# Redesigning a minibinder against an archaeal peroxiredoxin

Our target was a thioredoxin-dependent peroxiredoxin from Archaea.

Target sequence: MGELVDGSVFKNGWTIIFFYPKASSPGCTIQACEFRDLSEDLSNVGAQIFGVSSDKKHHQLRFKEERGLDFSLLSDSKNELQKALGMKKSLGLLPGRVTFIVDSNGIIKDVFNSQLRFKQHAKRALNKLKQQ

Starting binder: SEAMRRAAGFYAKYTVYAMMGVLSEEEIEEIAEEFEKRAEKVKGNKELYEVYMEGLKVYLKTVEEEEKEKKEEEKENQ

The predicted pose of the binder on its target:
Amino acid sequence: MGELVDGSVFKNGWTIIFFYPKASSPGCTIQACEFRDLSEDLSNVGAQIFGVSSDKKHHQLRFKEERGLDFSLLSDSKNELQKALGMKKSLGLLPGRVTFIVDSNGIIKDVFNSQLRFKQHAKRALNKLKQQ
Amino acid sequence: SEAMRRAAGFYAKYTVYAMMGVLSEEEIEEIAEEFEKRAEKVKGNKELYEVYMEGLKVYLKTVEEEEKEKKEEEKENQ
Repeated sequence: MGELVDGSVFKNGWTIIFFYPKASSPGCTIQACEFRDLSEDLSNVGAQIFGVSSDKKHHQLRFKEERGLDFSLLSDSKNELQKALGMKKSLGLLPGRVTFIVDSNGIIKDVFNSQLRFKQHAKRALNKLKQQ
Repeated sequence: SEAMRRAAGFYAKYTVYAMMGVLSEEEIEEIAEEFEKRAEKVKGNKELYEVYMEGLKVYLKTVEEEEKEKKEEEKENQ
């Protein structure tokens, strides 16, 4: 009852939520693989990683398995979470590439929005958390 | 602002929980009540109030969609 609300699953720290436009695309693959390559370092600073896109669950699972990702990929099939967090499509482009860092109290401490700096999403998250 | 980051962060965290499909019925209700409680505390700030209430709407919709998918999986496995 109180375990989830008191944060027993997420109590130990940081939640990294990274949004990507399309599972298995080259840019998303580079981004997700950098999170994978840094996942031990991120875990050592108390971070849990979630990837989110509008892809269906089976595509997310296939992407995760094919690239050996050790974190969950979640399906926001109608972009509702993305829209509520203030992410915008601009000029008809694919959904944005944004990473949120959320602390143990549920407070957003960083927002990084970059369409082309695929590896910087994970690197920035690690740098920010090391400075805590 | 700190208040806005708290509202959006709370929403993002618990909507991610809902997407994982691991919430019990009691947890679903407790989180929904917490959304409402936080919204009431900031009722005088329309922007913050709307973040919590829109977050609740999306959260409940996410929970409903996950329950629907679980039922479809059970039907396919019969």

All structures and binding changes here were predicted by computation, not observed in experiments.

## A12L + K61F

We began with the binder's Ala12, which rested against target Leu85, and Lys61, which formed a salt bridge with target Glu80. Compared with the parent, meaning the best design so far, A12L + K61F showed no change in predicted affinity. Leu12 reached target Ile17, Phe19, Leu81 and Phe100, while Phe61 gave up the salt bridge. A gain and a loss may have cancelled, and we kept the parent.

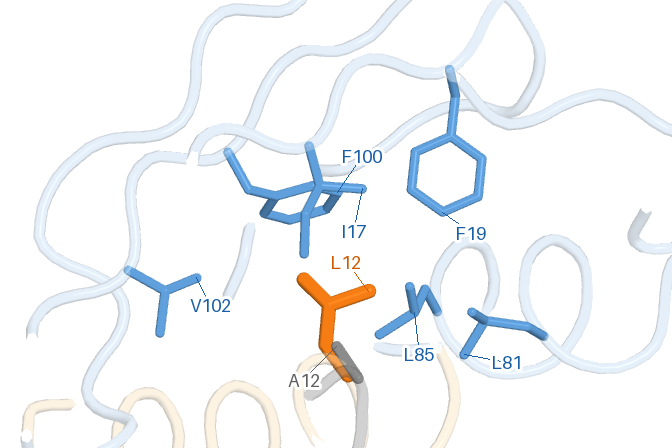
A12L near target Ile17, Phe19, Leu81 and Phe100, with the old side chain gray, the new one orange and target residues blue. These views use one predicted model apiece and draw its polar contacts as dashes; only those that persist from model to model count as bonds in the text.

## M20A

The binder's Met20 lay against target Phe50 and Leu74. Following M20A, the target was predicted to be bound better, and this became the parent. Ala20 retained only Phe50, and binder Tyr17 gained a hydrogen bond to target Thr15. Perhaps the smaller side chain let the first helix settle more comfortably.

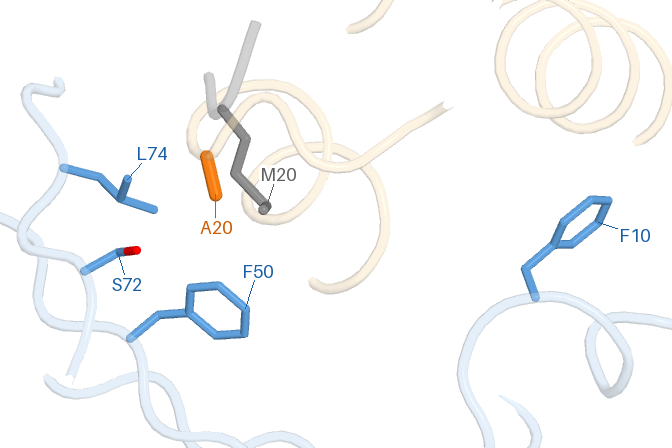
M20A beside target Phe50 and Leu74.

## Y17W + I31F

Binder Tyr17 hydrogen-bonded to target Thr15 and Gln48, and binder Ile31 touched target Phe10. Here was the prediction for Y17W + I31F: binding was down. Trp17 kept the Thr15 bond but lost the one to Gln48, Phe31 stayed on Phe10, and the binder shifted. The added bulk may have been hard to accommodate.

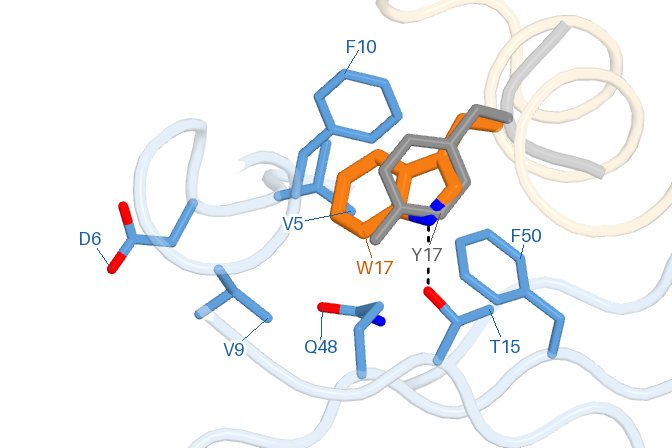
Y17W among target Phe10, Thr15, Gln48 and Phe50.

## I31L + K61R

This trial returned to binder Ile31, on target Phe10, and Lys61, paired with target Glu80. Against the parent, I31L + K61R left predicted affinity about the same. Leu31 added target Val9, and Arg61 preserved the salt bridge. Both substitutions conserved the chemistry, and neither was adopted here.

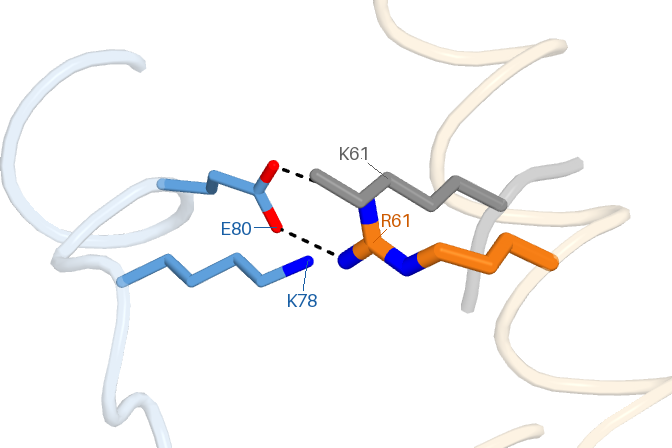
K61R near target Lys78 and Glu80.

## R5E + E26D

Binder Arg5 only grazed target Gly106 through Ile108, and Glu26 had no lasting contact. After R5E + E26D, the target was expected to be bound as well as before, so the parent stayed. Glu5 brushed target Ser90 and Ile108, while Asp26 remained uninvolved. Even a charge reversal seemed tolerable this far out.

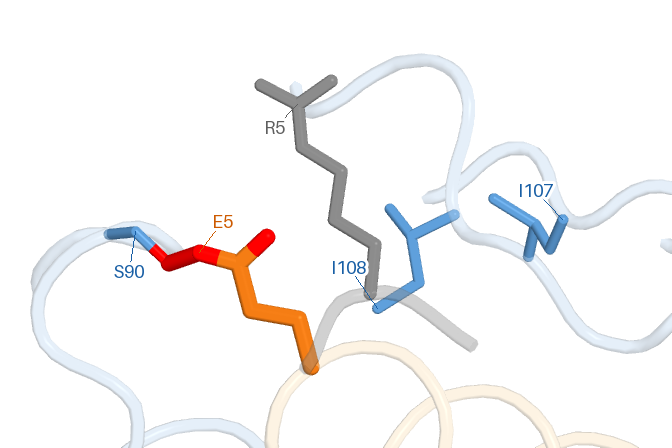
R5E near target Ser90, Ile107 and Ile108.

## Y59F + K61R

Binder Tyr59 made no consistent contact, while Lys61 bridged to target Glu80. The computed call for Y59F + K61R was that binding went up, and we carried both forward. Phe59 stayed off the target, Arg61 kept the bridge, and binder Lys13 gained backbone hydrogen bonds to target Phe10 and Asp103. The substituted residues' own contacts did not explain the gain.

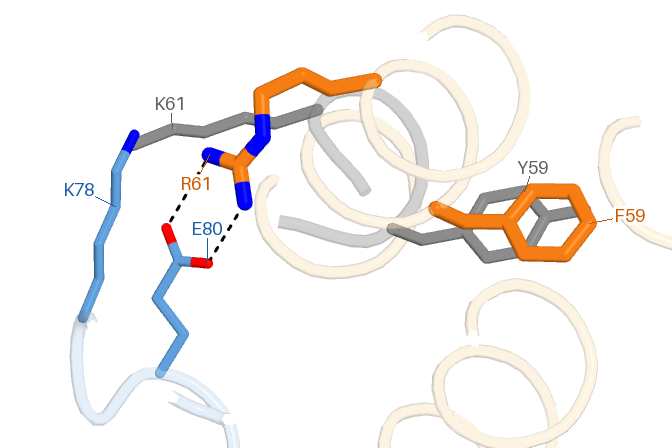
Y59F and K61R, with target Lys78 and Glu80.

## A12W

Now back to binder Ala12, against target Leu85. Relative to the parent, A12W showed a large loss of predicted affinity. Yet Trp12 touched target Leu81, Leu85, Phe100 and Ile108, and hydrogen-bonded to the Leu81 backbone. So more contact need not mean a better fit: a site that had tolerated leucine was probably too tight for an indole.

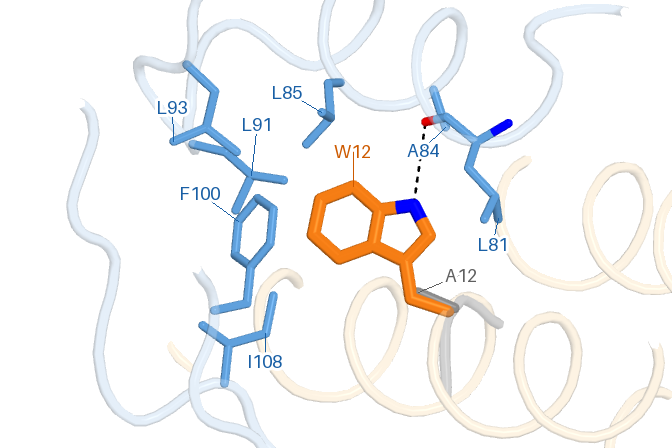
A12W among target Leu81, Leu85, Phe100 and Ile108.

## Y11E + A20K

Binder Tyr11 leaned on target Ala84, and Ala20 on target Phe50. With Y11E + A20K, the target was predicted to be bound worse. Glu11 scarcely reached Ala84, while Lys20 lay against Phe50. Both put charge beside nonpolar surface, where shedding water is costly, so either could have been responsible.

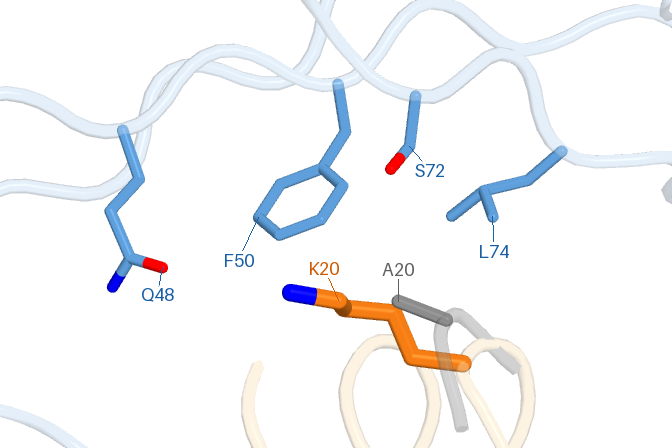
A20K near target Phe50 and Leu74.

## R6N + K13W

Binder Arg6 touched target Ile107, and Lys13 hydrogen-bonded to the target backbone at Phe10, Asp103 and Ser104. For R6N + K13W, modelled binding was down. Asn6 still met Ile107. Trp13 spread across the target's Ser104 loop and bonded to target Thr15, but lost those backbone bonds, which may have suited lysine's flexible amine better.

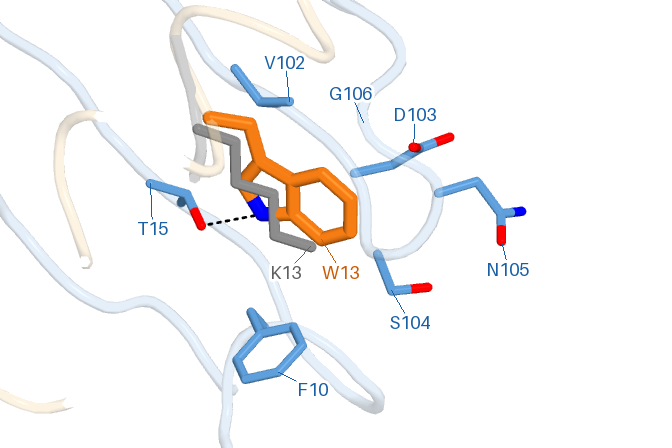
K13W beside target Phe10, Thr15 and the Asp103–Gly106 loop.

## Y11V + I31V

Binder Tyr11 contacted target Ala84, and Ile31 target Phe10. Compared with the parent, Y11V + I31V showed essentially unchanged predicted affinity and was set aside. The binder shifted, bringing Val11 to target Leu85 and Val31 to target Val9. Apparently one set of hydrophobic contacts was traded for another.

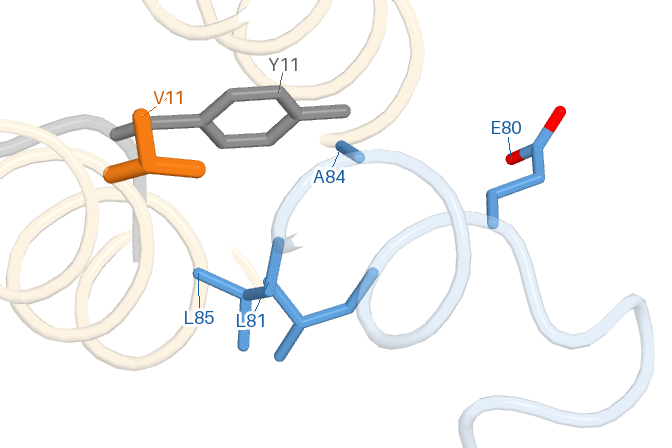
Y11V near target Leu81, Ala84 and Leu85.

## R38N

Binder Arg38 donated a hydrogen bond to the backbone of target Asn105. Following R38N, the target was expected to be bound about equally well, and we kept arginine. The shorter Asn38 lost steady contact, suggesting that this bond was worth little.

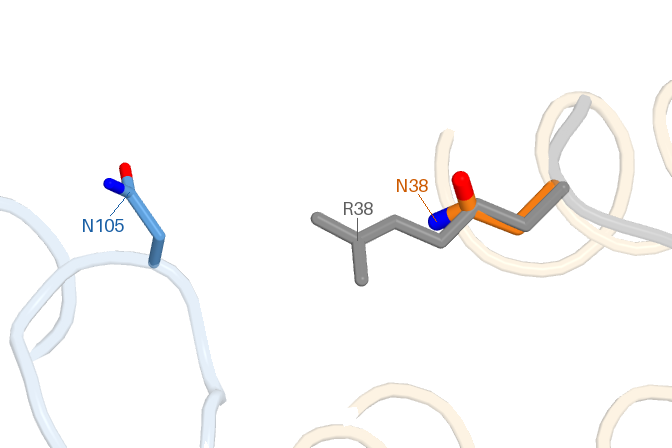
R38N near target Asn105.

## T15V + I31V

Binder Thr15 sat against target Leu81, and Ile31 against target Phe10. The prediction for T15V + I31V was that binding rose, giving us a new parent. Val15 stayed on Leu81, Val31 moved to target Val9, and binder Tyr14 gained a hydrogen bond to that valine's backbone. Replacing a hydroxyl with a methyl plausibly suited Leu81, though neither substitution was tested alone.

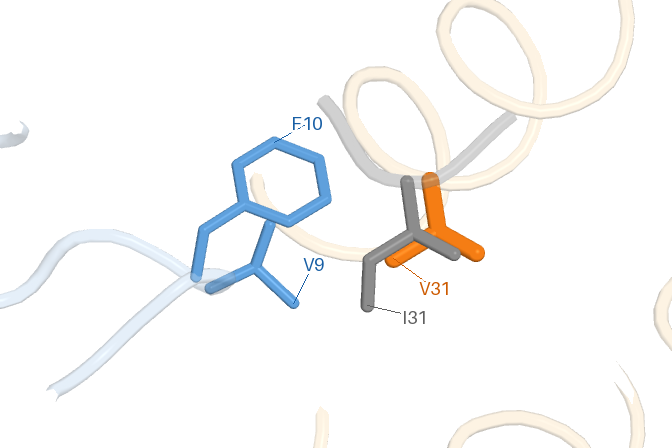
I31V beside target Val9 and Phe10.

## A12R + L23Y

Binder Ala12 still rested on target Leu85, while Leu23, in a loop, just skimmed target Val9. Against the parent, A12R + L23Y showed a large drop in predicted affinity. No reliable bound arrangement emerged, so we had no contacts to interpret. A long, charged arginine in that hydrophobic site was a plausible cause, but Tyr23 could have contributed.

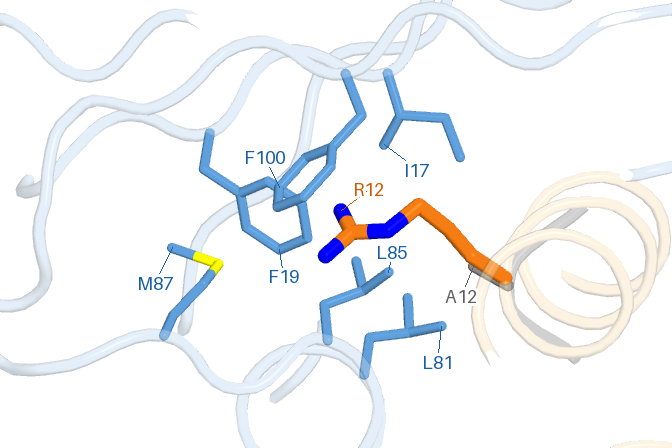
A12R laid onto the parent's pose, near target Ile17, Phe19, Leu81, Leu85 and Phe100.

## A20L

Binder Ala20 touched only target Phe50. After A20L, the target was predicted to be bound far worse. Leu20 reached target Leu74, as methionine had, but binder Tyr17 lost both its hydrogen bond to target Thr15 and its contact with Phe50. Alongside the methionine and lysine results, this suggested that bulk here disturbed the helix's seating.

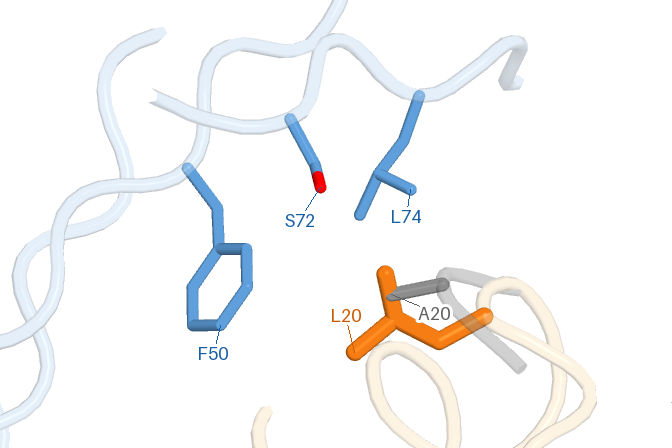
A20L beside target Phe50 and Leu74.

## K13N + R61K

Binder Lys13 hydrogen-bonded to the backbone of target Ser104, and Arg61 paired with target Glu80. The computed call for K13N + R61K: binding was sharply down. Asn13 bonded to target Thr15 instead, as tryptophan had, while Lys61 kept the salt bridge. Losing lysine's reach to the loop may have mattered, although the reversion at 61 clouded that reading.

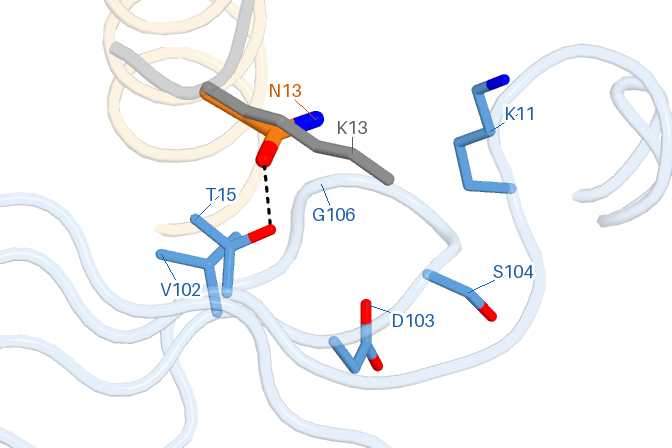
K13N near target Thr15, Val102 and Ser104.

## M19F + E65R

Binder Met19 nestled against target Leu74 and Leu81, and Glu65 lay just within reach of target Lys78. Relative to the parent, M19F + E65R lost a great deal of predicted affinity. Phe19 touched the same leucines, and Arg65 gained a salt bridge to target Glu80, so the contacts did not explain it. A rigid ring may have fitted poorly, or Arg65 may have concentrated positive charge near Lys78.

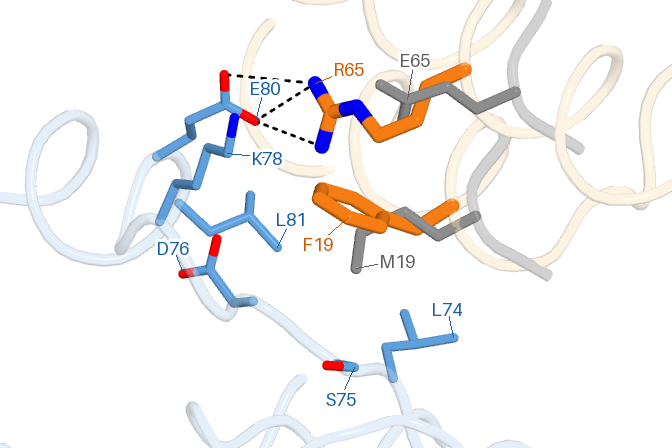
M19F and E65R near target Leu74, Lys78, Glu80 and Leu81.

## Y11I + R61K

Binder Tyr11 now covered target Leu81 and Ala84, and Arg61 bridged to target Glu80. Following Y11I + R61K, the target was expected to be bound worse. Ile11 moved to target Leu85, binder Val16 lost Leu81, and Lys61 retained the bridge. Reduced coverage of Leu81 might have hurt, but valine at 11 had been tolerated earlier, so R61K was also a suspect.

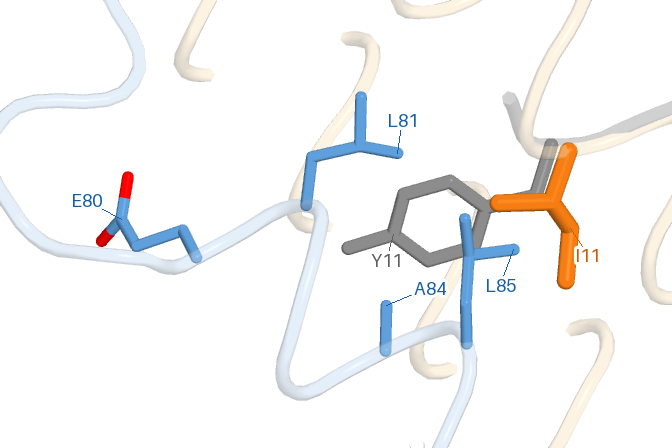
Y11I near target Leu81, Ala84 and Leu85.

## R6L + V58Y

Binder Arg6 lay against target Ile107, and Val58 against target Glu80. For R6L + V58Y, predicted binding fell. Leu6 added target Gly106, while Tyr58 hydrogen-bonded to target Asp76 and touched target Leu81. Binder Val16 lost its contact with that leucine, so the ring may have intruded on existing packing.

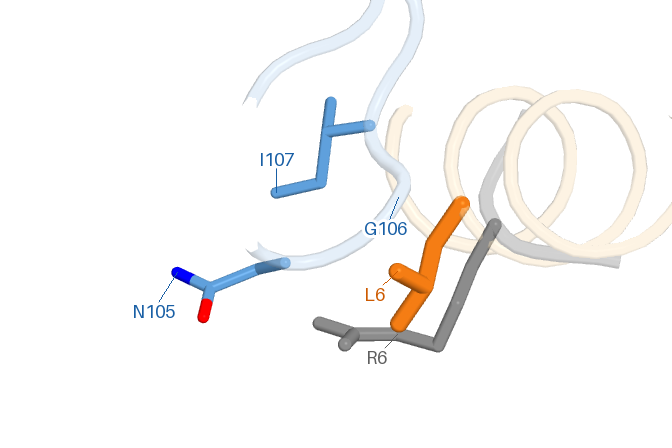
R6L beside target Asn105, Gly106 and Ile107.

## What this target wants from a binder

The best design carried T15V + M20A + I31V + Y59F + K61R. It was predicted to bind far better than the start, with a confidently modelled interface.

Final binder: SEAMRRAAGFYAKYVVYAMAGVLSEEEIEEVAEEFEKRAEKVKGNKELYEVYMEGLKVFLRTVEEEEKEKKEEEKENQ

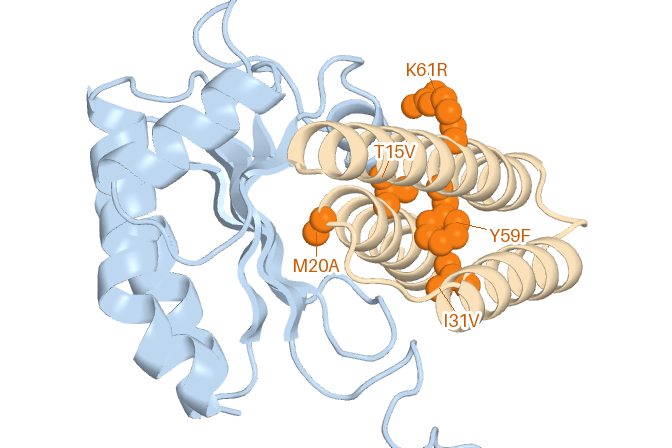
The final complex, with the target pale blue, the binder pale orange and side chains that differ from the start as orange spheres.

So what did the predictions favor? The binder's first helix carried most of the interface, laying nonpolar Tyr11, Ala12, Val15, Val16, Met19 and Ala20 over a target surface formed by Ile17, Phe50, Leu74, Leu81, Ala84 and Leu85. The clearest preferences, from single substitutions, were for alanine over larger residues at 20, and over tryptophan at 12.

Around that core, the predictions favored keeping the binder's hydrogen-bonding residues: Lys13 reaching the target's Ser104 backbone, and Tyr17 meeting target Thr15 and Gln48. Binder Tyr14 and Val31 covered target Val9. On the third helix, the favored design offered complementary charges, with Arg61 facing target Glu80, and Glu66 and Glu69 facing target Lys57. Binder positions 5, 26 and 38 appeared forgiving.

Above all, the predictions argued against adding bulk or charge to the hydrophobic face of the first helix, even when a larger side chain touched more of the target.